# Nanobody variants against HypB

The starting design is a nanobody (VHH) modelled against HypB, a bacterial hydrogenase maturation factor.

Target sequence: MEKVNDRLVQLEIDVLNANDKKAQQNREKFLNKHILALNLVSSPGSGKTTLLCKTIERISKDFKLAVIEGDQQTLNDAERIRATGCRAIQINTGEGCHLDAEMIDEACEKIKPEDRSILFIENVGNLVCPAAFDLGEDCKVVVLSVTEGEDKPIKYPDMFAASSVMLLNKIDLLPYLDFDVEKCKEYAKRVNPDIEIIEVSATKGTGMNEWIGWLKNRFSRLA

Starting nanobody: EVQLVESGGGVVQPGRSLRLSCAASGFEISKYTMHWVRQAPGKGLEWIGNINFFGFTNYNPSLKSLVTISRDDSTNTLYLQMNSLRAEDTAIYYCARLVIDPRRRARFYWGKGTLVTVSS

Backbone model:
């Protein structure tokens, strides 16, 4: 009957809203415990894992930290993070190109982030899929390498629109590249006028103090 | 009122093609990133692809060669073309509007869904 089909369609719509509902539950849990949850997003090869490791090394004496690592096939990135001394858990997404809020909730039940801590979520290296799924994080941090195209903000506008800060990584390579930093910033600002942009070299340390300052400020303002 | 209504689903034989439509009302689809997402029986949501307000399309890498997303701004309609359909493509297909709120949070506004069954 048509009425039975309408009920089934309504049940499917309710299931679709489950990610957003779970994300809101995650967000409330993080805020109640003063946990700054950051969702690190990028394409492959951006240097996101190295940047995260260098970040952990600089702040681990000041903050309690935990890492949730999304990866499609390997444990390699989680092992790199554990080598810093930081607790990390890996979510194997299989063929999936993103994390979702249920995966974050399940990971948090295992790793149990401490009150007044920073939780880094290292998402799958994809500039498209992760933009569409709220995890309950405080904000997204998009990592873009100068070895990529400066037009990526307008090719992948949802990710840059959804991010609070862009870390423009590997700036030590600029003398060897035709990457137009000012054009990249223009594209990012066109998509998101409020995005903060921090130029860094994770391996050389350039700009890392500004990034760490941003983190500390965000943690103190966590409402 | 914002509404998204998918159509064009049904039973289709393996190897065939199918085009789904998503009629939007209450907003202009050209001003938002519009998505297609599916949910196979007993599985979670699988992102198919999008078309952003600059007109660029992006696809799930596993589906890229099998699908095409387009839109017609004059009829306010989003399309999903699917080719070489397989049994694992059986799912409810949803269109969705992505909204980024001032706190930089992504939220989907979902359509009602249309069932595609790939069966011999």
């Amino acid at each position: 009957m048509e009425k039975v089909n309408d009920r089934l369609v309504q049940l499917e719509i309710d299931v679709l809203n489950a990610n957003d509902k779970k994300a809101q539950q995650n967000r409330e849990k993080f805020l109640n415990k003063h946990i700054l949850a950051l969702n690190l997003v990028s394409s492959p090869g951006s240097g996101k894992t190295t940047l995260l490791c260098k970040t952990i090394e600089r702040i681990s004496k000041d903050f309690k930290l935990a890492v949730i690592e999304g990866d499609q096939q390997t444990l390699n990135d989680a092992e790199r993070i554990r080598a810093t001394g930081c607790r990390a858990i890996q979510i194997n997404t299989g063929e999936g190109c993103h994390l979702d809020a249920e995966m974050i909730d399940e990971a948090c039940e295992k790793i149990k982030p401490e009150d007044r801590s920073i939780l880094f979520i290292e998402n799958v290296g994809n500039l498209v899929c992760p933009a569409a799924f709220d995890l309950g994080e405080d904000c997204k941090v998009v990592v873009l390498s100068v070895t990529e195209g400066e037009d990526k903000p307008i090719k992948y506008p949802d990710m840059f629109a959804a991010s609070s800060v862009m870390l423009l990584n590997k700036i030590d390579l600029l003398p060897y590249l035709d990457f137009d930093v000012e054009k990249c910033k223009e594209y990012a600002k066109r998509v998101n006028p409020d995005i903060e942009i921090i130029e860094v070299s994770a391996t050389k340390g350039t700009g890392m103090n500004e990034w760490i300052g941003w983190l500390k400020n965000r943690f103190s303002r966590l409402a | 009122e914002v509404q998204l209504v998918e159509s064009g689903g049904g039973v289709v034989q393996p190897g065939r093609s199918l085009r789904l439509s998503c009629a939007a009302s209450g907003f202009e689809i050209s001003k938002y990133t519009m998505h297609w997402v599916r949910q196979a029986p007993g599985k979670g949501l699988e992102w198919i692809g999008n078309i952003n307000f600059f007109g660029f399309t992006n696809y799930n890498p596993s589906l890229k060669s099998l699908v095409t997303i387009s839109r017609d701004d004059s009829t306010n309609t989003l399309y999903l073309q699917m080719n070489s359909l397989r049994a694992e493509d059986t799912a409810i297909y949803y269109c969705a509007r992505l909204v980024i709120d001032p706190r930089r949070r992504a939220r989907f506004y979902w359509g009602k869904g249309t069932l595609v069954t790939v069966s011999s």

Residues are numbered sequentially along each chain, not by an antibody scheme. The binder's CDR2 lies across target Lys155 to Asp158, and CDR1 also reaches Asp158. CDR3 covers target Ala132, Ala161 and Ala162, while the framework rests on target Leu16, Val128 and Cys129. All structures and outcomes here are computed, and none has been tested experimentally.

Each variant is compared with the reference, the best design so far.

## 1. T33S and L98F

Q: Binder Thr33 in CDR1 hydrogen-bonds to target Asp158, and both it and Leu98 in CDR3 rest against that residue. What do T33S and L98F do together?

A: The variant is predicted to bind far more tightly and becomes the reference. Ser33 keeps only the hydrogen bond, while Phe98 touches target Ala131 and Ala132 as well as Asp158. New hydrogen bonds join binder His35 to Asp158 and binder Asn58 to the backbone of target Lys155. The ring may fill space over the small alanines, though this pair alone cannot assign credit.

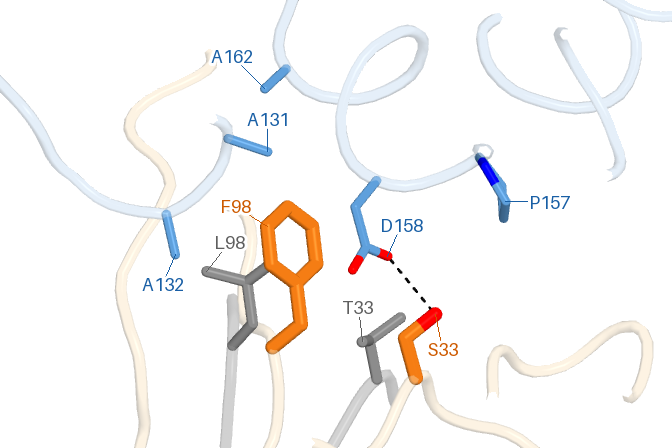
L98F and T33S near target Ala131, Ala132 and Asp158, with old side chains gray, new ones orange and target residues blue. In every panel, a dashed line is a polar contact in that particular model; the description keeps to bonds found in a majority of the models.

## 2. F56D and R107L

Q: Binder Phe56 in CDR2 lies against target Ile154 and Lys155, and Arg107 in CDR3 forms a salt bridge with target Asp20. What follows from F56D with R107L?

A: Predicted binding is greatly reduced, and the reference stays. The variant cannot be placed reliably. Putting a charge against nonpolar surface, removing the salt bridge, or both could be responsible.

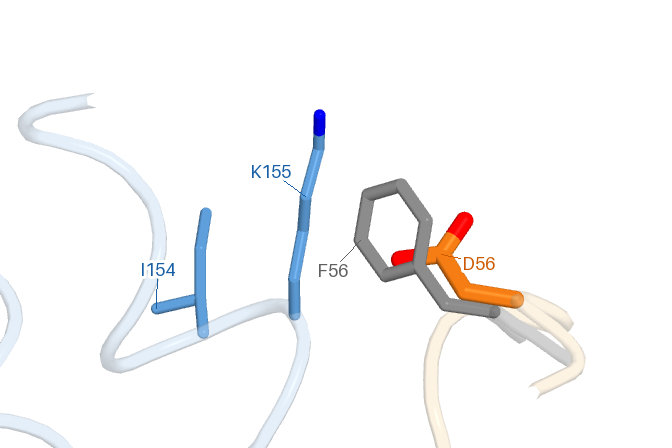
F56D overlaid on the reference pose, beside target Ile154 and Lys155.

## 3. N58Y and R107L

Q: Binder Asn58 in CDR2 touches target Val128 and Tyr156 and hydrogen-bonds to the Lys155 backbone. How does N58Y fare alongside R107L, which replaces the partner of target Asp20?

A: The pair is predicted to impair binding severely and is dropped. Tyr58 keeps the old contacts, but Leu107 finds no lasting partner and the nanobody shifts. R107L is common to two poor variants, which makes the lost salt bridge a suspect without isolating it.

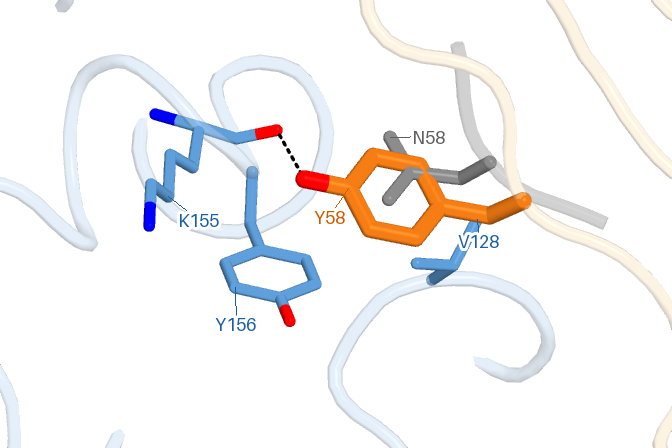
N58Y beside target Val128, Lys155 and Tyr156.

## 4. F108N

Q: Binder Phe108 in CDR3 sits on target Ala132 and Phe133. What is the effect of F108N?

A: The predicted effect is strongly negative, so Phe108 stays. No dependable pose emerges. A small polar amide probably cannot replace the ring on this hydrophobic patch.

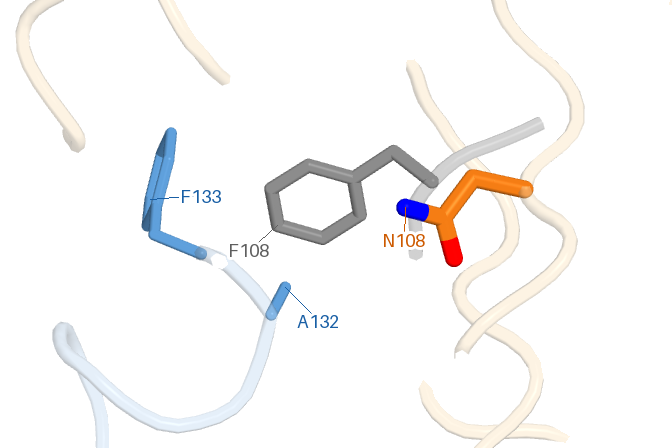
F108N overlaid on the reference pose, beside target Ala132 and Phe133.

## 5. S33N

Q: Binder Ser33 hydrogen-bonds to target Asp158. What happens with S33N?

A: It is predicted to destabilize the complex greatly and is not kept. Asn33 still bonds to Asp158 and also presses against it, while binder Phe53 leaves target Pro157. These contacts hardly explain so large a loss, though an amide may suit the local geometry less well than a hydroxyl.

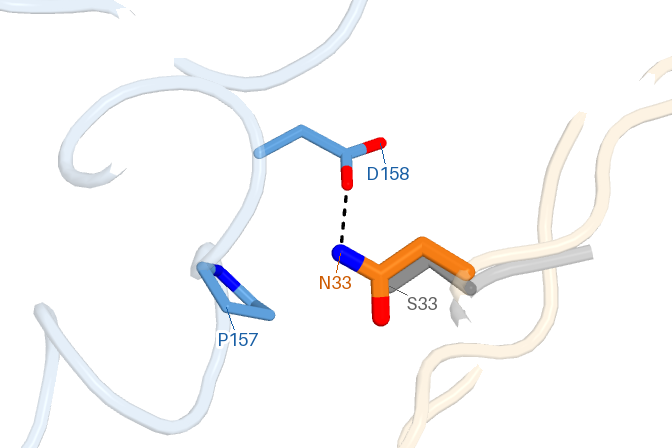
S33N beside target Pro157 and Asp158.

## 6. N50F

Q: Binder Asn50 in CDR2 only grazes target Val128 and Asp158 in the reference. What does N50F do?

A: Predicted binding is essentially unchanged, and the reference stands. Phe50 settles against target Val128 and Tyr156, but binder Phe54 loses target Pro157 and Val191, and binder Phe56 trades Ile154 for Tyr156. The gains and losses plausibly cancel.

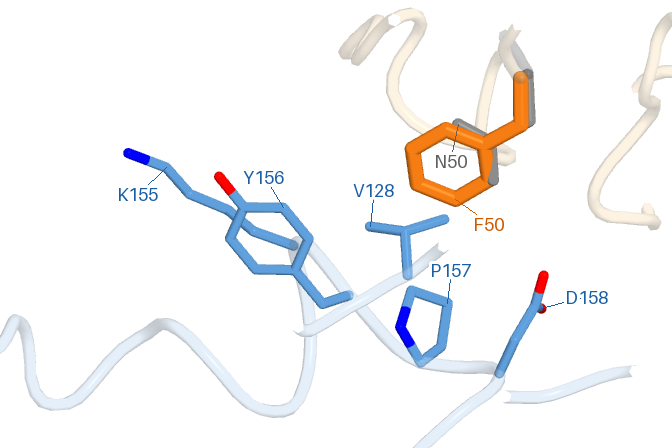
N50F among target Val128, Tyr156 and Asp158.

## 7. N52Q and R105E

Q: Binder Asn52 in CDR2 hydrogen-bonds to the backbone of target Lys155 and touches Pro157. Arg105 in CDR3 lies against the like-charged target Arg27. How does N52Q with R105E compare?

A: The variant is predicted to bind far more weakly and is set aside. Its placement is uncertain, so there is no evidence that Glu105 pairs with Arg27, and the two substitutions' effects cannot be separated here.

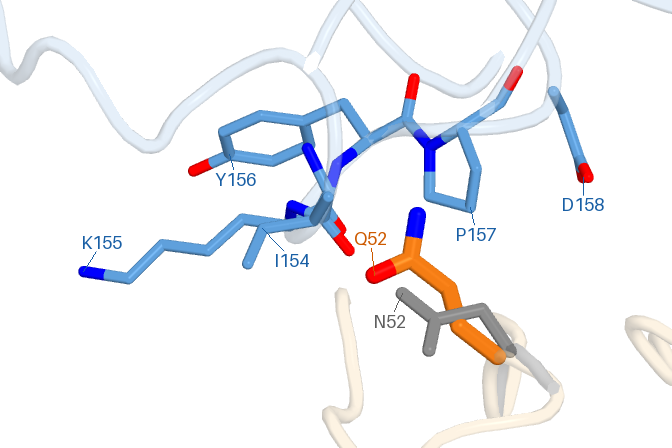
N52Q overlaid on the reference pose, near target Ile154, Lys155 and Pro157.

## 8. F54Y

Q: Binder Phe54 in CDR2 contacts target Ile154, Pro157, Arg190 and Val191. What comes of adding a hydroxyl with F54Y?

A: The predicted effect is about neutral, and Phe54 is retained. Tyr54 holds Ile154 and Pro157 but not the other two, suggesting that an aromatic ring over this pair does most of the position's work.

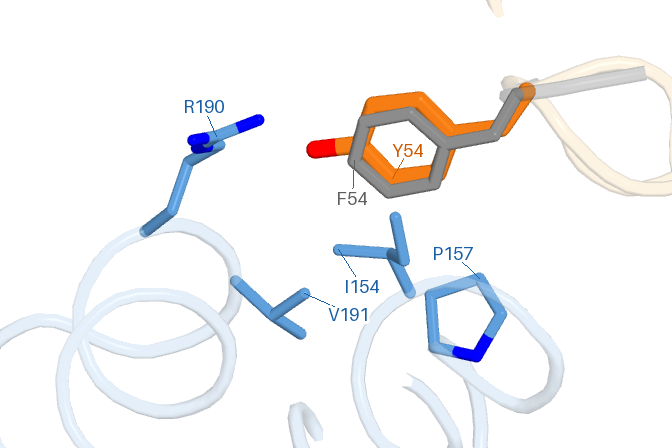
F54Y among target Ile154, Pro157, Arg190 and Val191.

## 9. I100V and A106G

Q: In CDR3, binder Ile100 rests on target Ala161 and Ala162, while Ala106 skims target Ala131, Ala132, Asp134 and Ala162. What results from I100V with A106G?

A: The pair is predicted to improve binding and is carried forward. Val100 touches Ala161, Gly106 remains in faint contact, and binder Arg104 gains packing against target Asn192. Smaller residues may let the loop seat more comfortably, but either substitution could account for the gain.

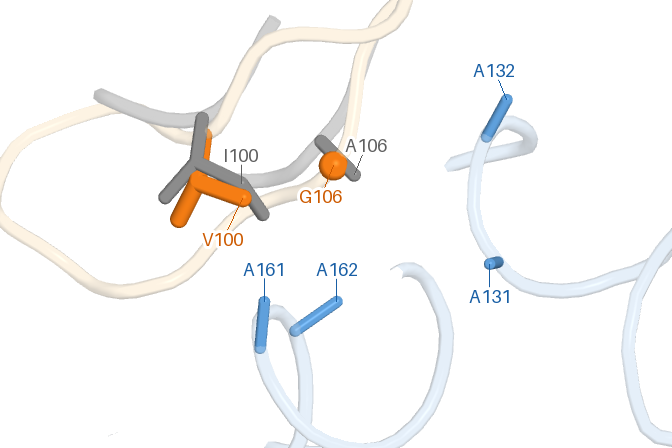
I100V and A106G near target Ala131, Ala132, Ala161 and Ala162.

## 10. N52Q

Q: Binder Asn52 still bonds to the backbone of target Lys155 and touches Pro157. What does N52Q do alone?

A: Predicted binding is reduced, so Asn52 remains. Gln52 keeps Pro157 but loses the hydrogen bond, and binder Phe54 and Phe56 give up some packing. The extra methylene probably carries the amide past its backbone partner.

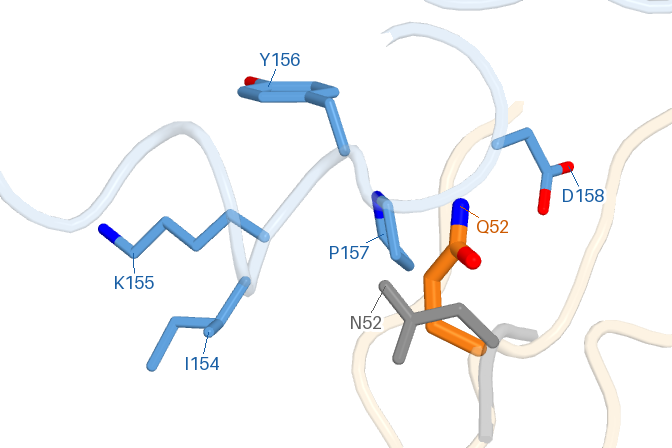
N52Q beside target Ile154, Lys155 and Pro157.

## 11. F54I and G106Q

Q: Binder Phe54 covers target Ile154, Pro157 and Val191, and Gly106 brushes target Ala131 to Phe133 and Ala162. How do F54I and G106Q fare?

A: They are predicted to destabilize the complex greatly, and neither is kept. Gln106 hydrogen-bonds to target Lys140 and the backbone of Ala131 and Phe133. However, Ile54 reaches only Ile154, and binder Phe56, Asn58 and Phe98 each lose an interaction. New polar bonds, which compete with water, may not repay the lost packing, though neither substitution is isolated.

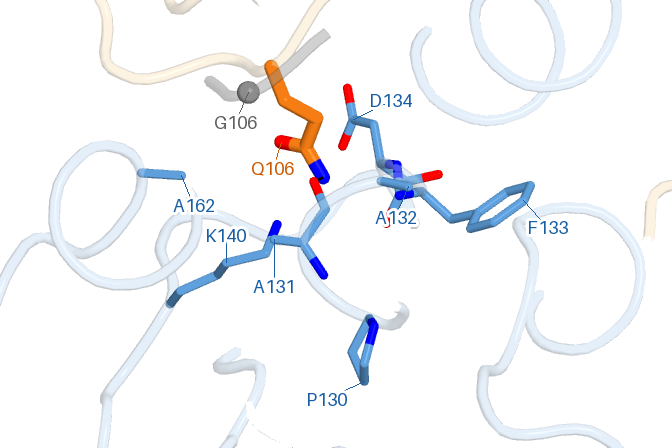
G106Q near target Ala131, Phe133, Asp134 and Lys140.

## 12. S33T

Q: Binder Ser33 meets target Asp158 through a hydrogen bond. What is the effect of S33T?

A: It is predicted to stabilize the complex and enters the reference. Thr33 keeps the bond and adds packing on Asp158, while binder Asn52 gains a hydrogen bond to the backbone of target Ile154. The methyl group likely adds contact while leaving the hydroxyl in place. This also suggests that L98F drove the gain in variant 1.

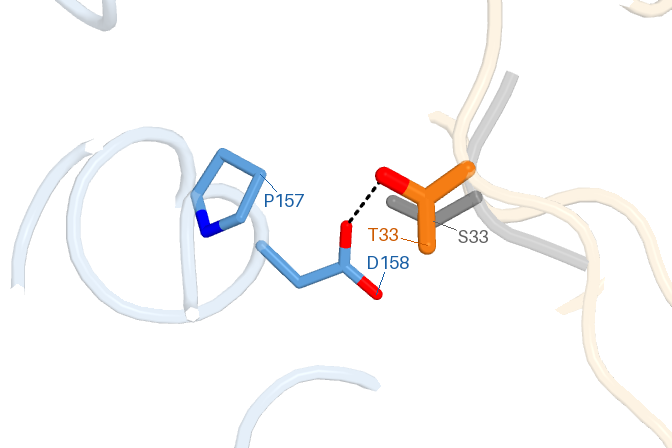
S33T beside target Pro157 and Asp158.

## 13. N52D

Q: Binder Asn52 now bonds to the backbone of target Ile154 and Lys155 and touches Pro157. What happens with the similarly sized N52D?

A: The predicted effect is strongly negative, and the reference holds. Asp52 loses the hydrogen bonds and merely grazes Lys155. The likely reason is that a carboxylate, unlike an amide, has no hydrogen to donate to backbone carbonyls.

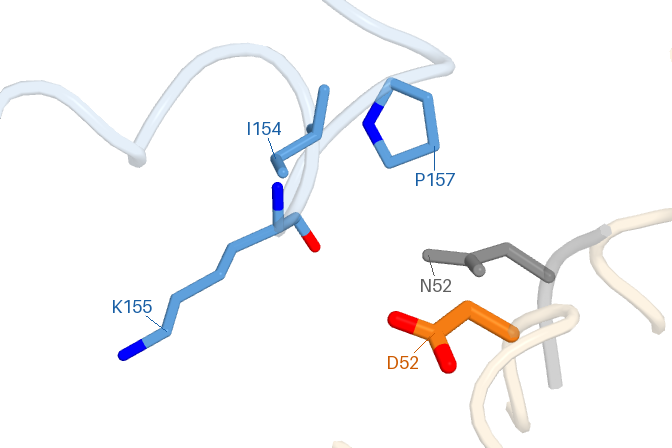
N52D beside target Ile154, Lys155 and Pro157.

## 14. N52W

Q: With binder Asn52 making those same backbone bonds beside target Pro157, what does N52W do?

A: The variant is predicted to bind much more weakly and is discarded. Trp52 lies on Ile154 and Pro157 without the hydrogen bonds, while binder Phe53 and Phe54 lose contact there. The bulky ring seems to displace its neighbours.

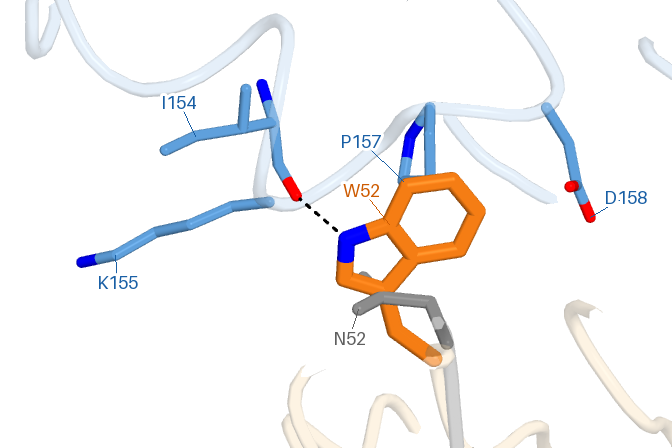
N52W beside target Ile154, Lys155 and Pro157.

## The best design and what HypB asks of a binder

Variant 12 is the best overall and is predicted to bind far more tightly than the start, with a confidently modelled interface. It carries L98F, I100V and A106G, with position 33 back at threonine.

Final sequence: EVQLVESGGGVVQPGRSLRLSCAASGFEISKYTMHWVRQAPGKGLEWIGNINFFGFTNYNPSLKSLVTISRDDSTNTLYLQMNSLRAEDTAIYYCARFVVDPRRRGRFYWGKGTLVTVSS

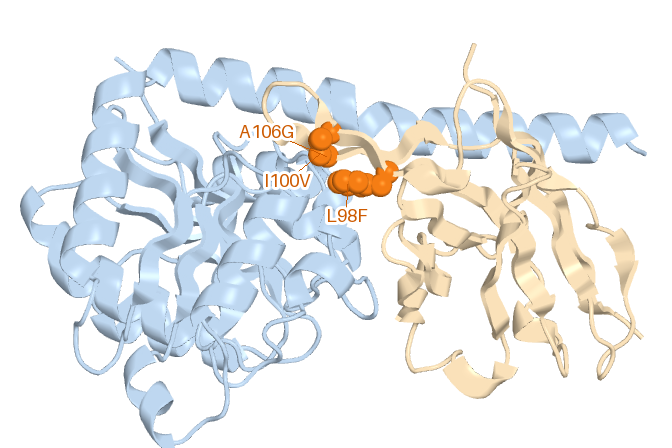
The final complex, with HypB pale blue, the nanobody pale orange and side chains that differ from the start as orange spheres.

The predictions favor compact hydrogen-bond donors along target Ile154 to Asp158: binder Thr33 and His35 for the aspartate, and Asn52 and Asn58 for the backbone. They also favor aromatic rings on nonpolar surface, with binder Phe98 and Phe108 around target Ala132, and phenylalanine or tyrosine at 54 over target Ile154 and Pro157. Small residues at binder 100 and 106 are favored as a pair.

Binder Phe56 and the Arg107 salt bridge to target Asp20 look worth keeping, although both are changed only in combination. The salt bridge from binder Arg104 to target Asp194 and the framework packing on target Leu16 persist but are untested.

The predictions argue against asparagine at binder 33 or 108, and against a longer, acidic or bulky side chain at 52. Added contacts bring no predicted benefit in the variants where the CDR2 aromatic rings lose part of their hold.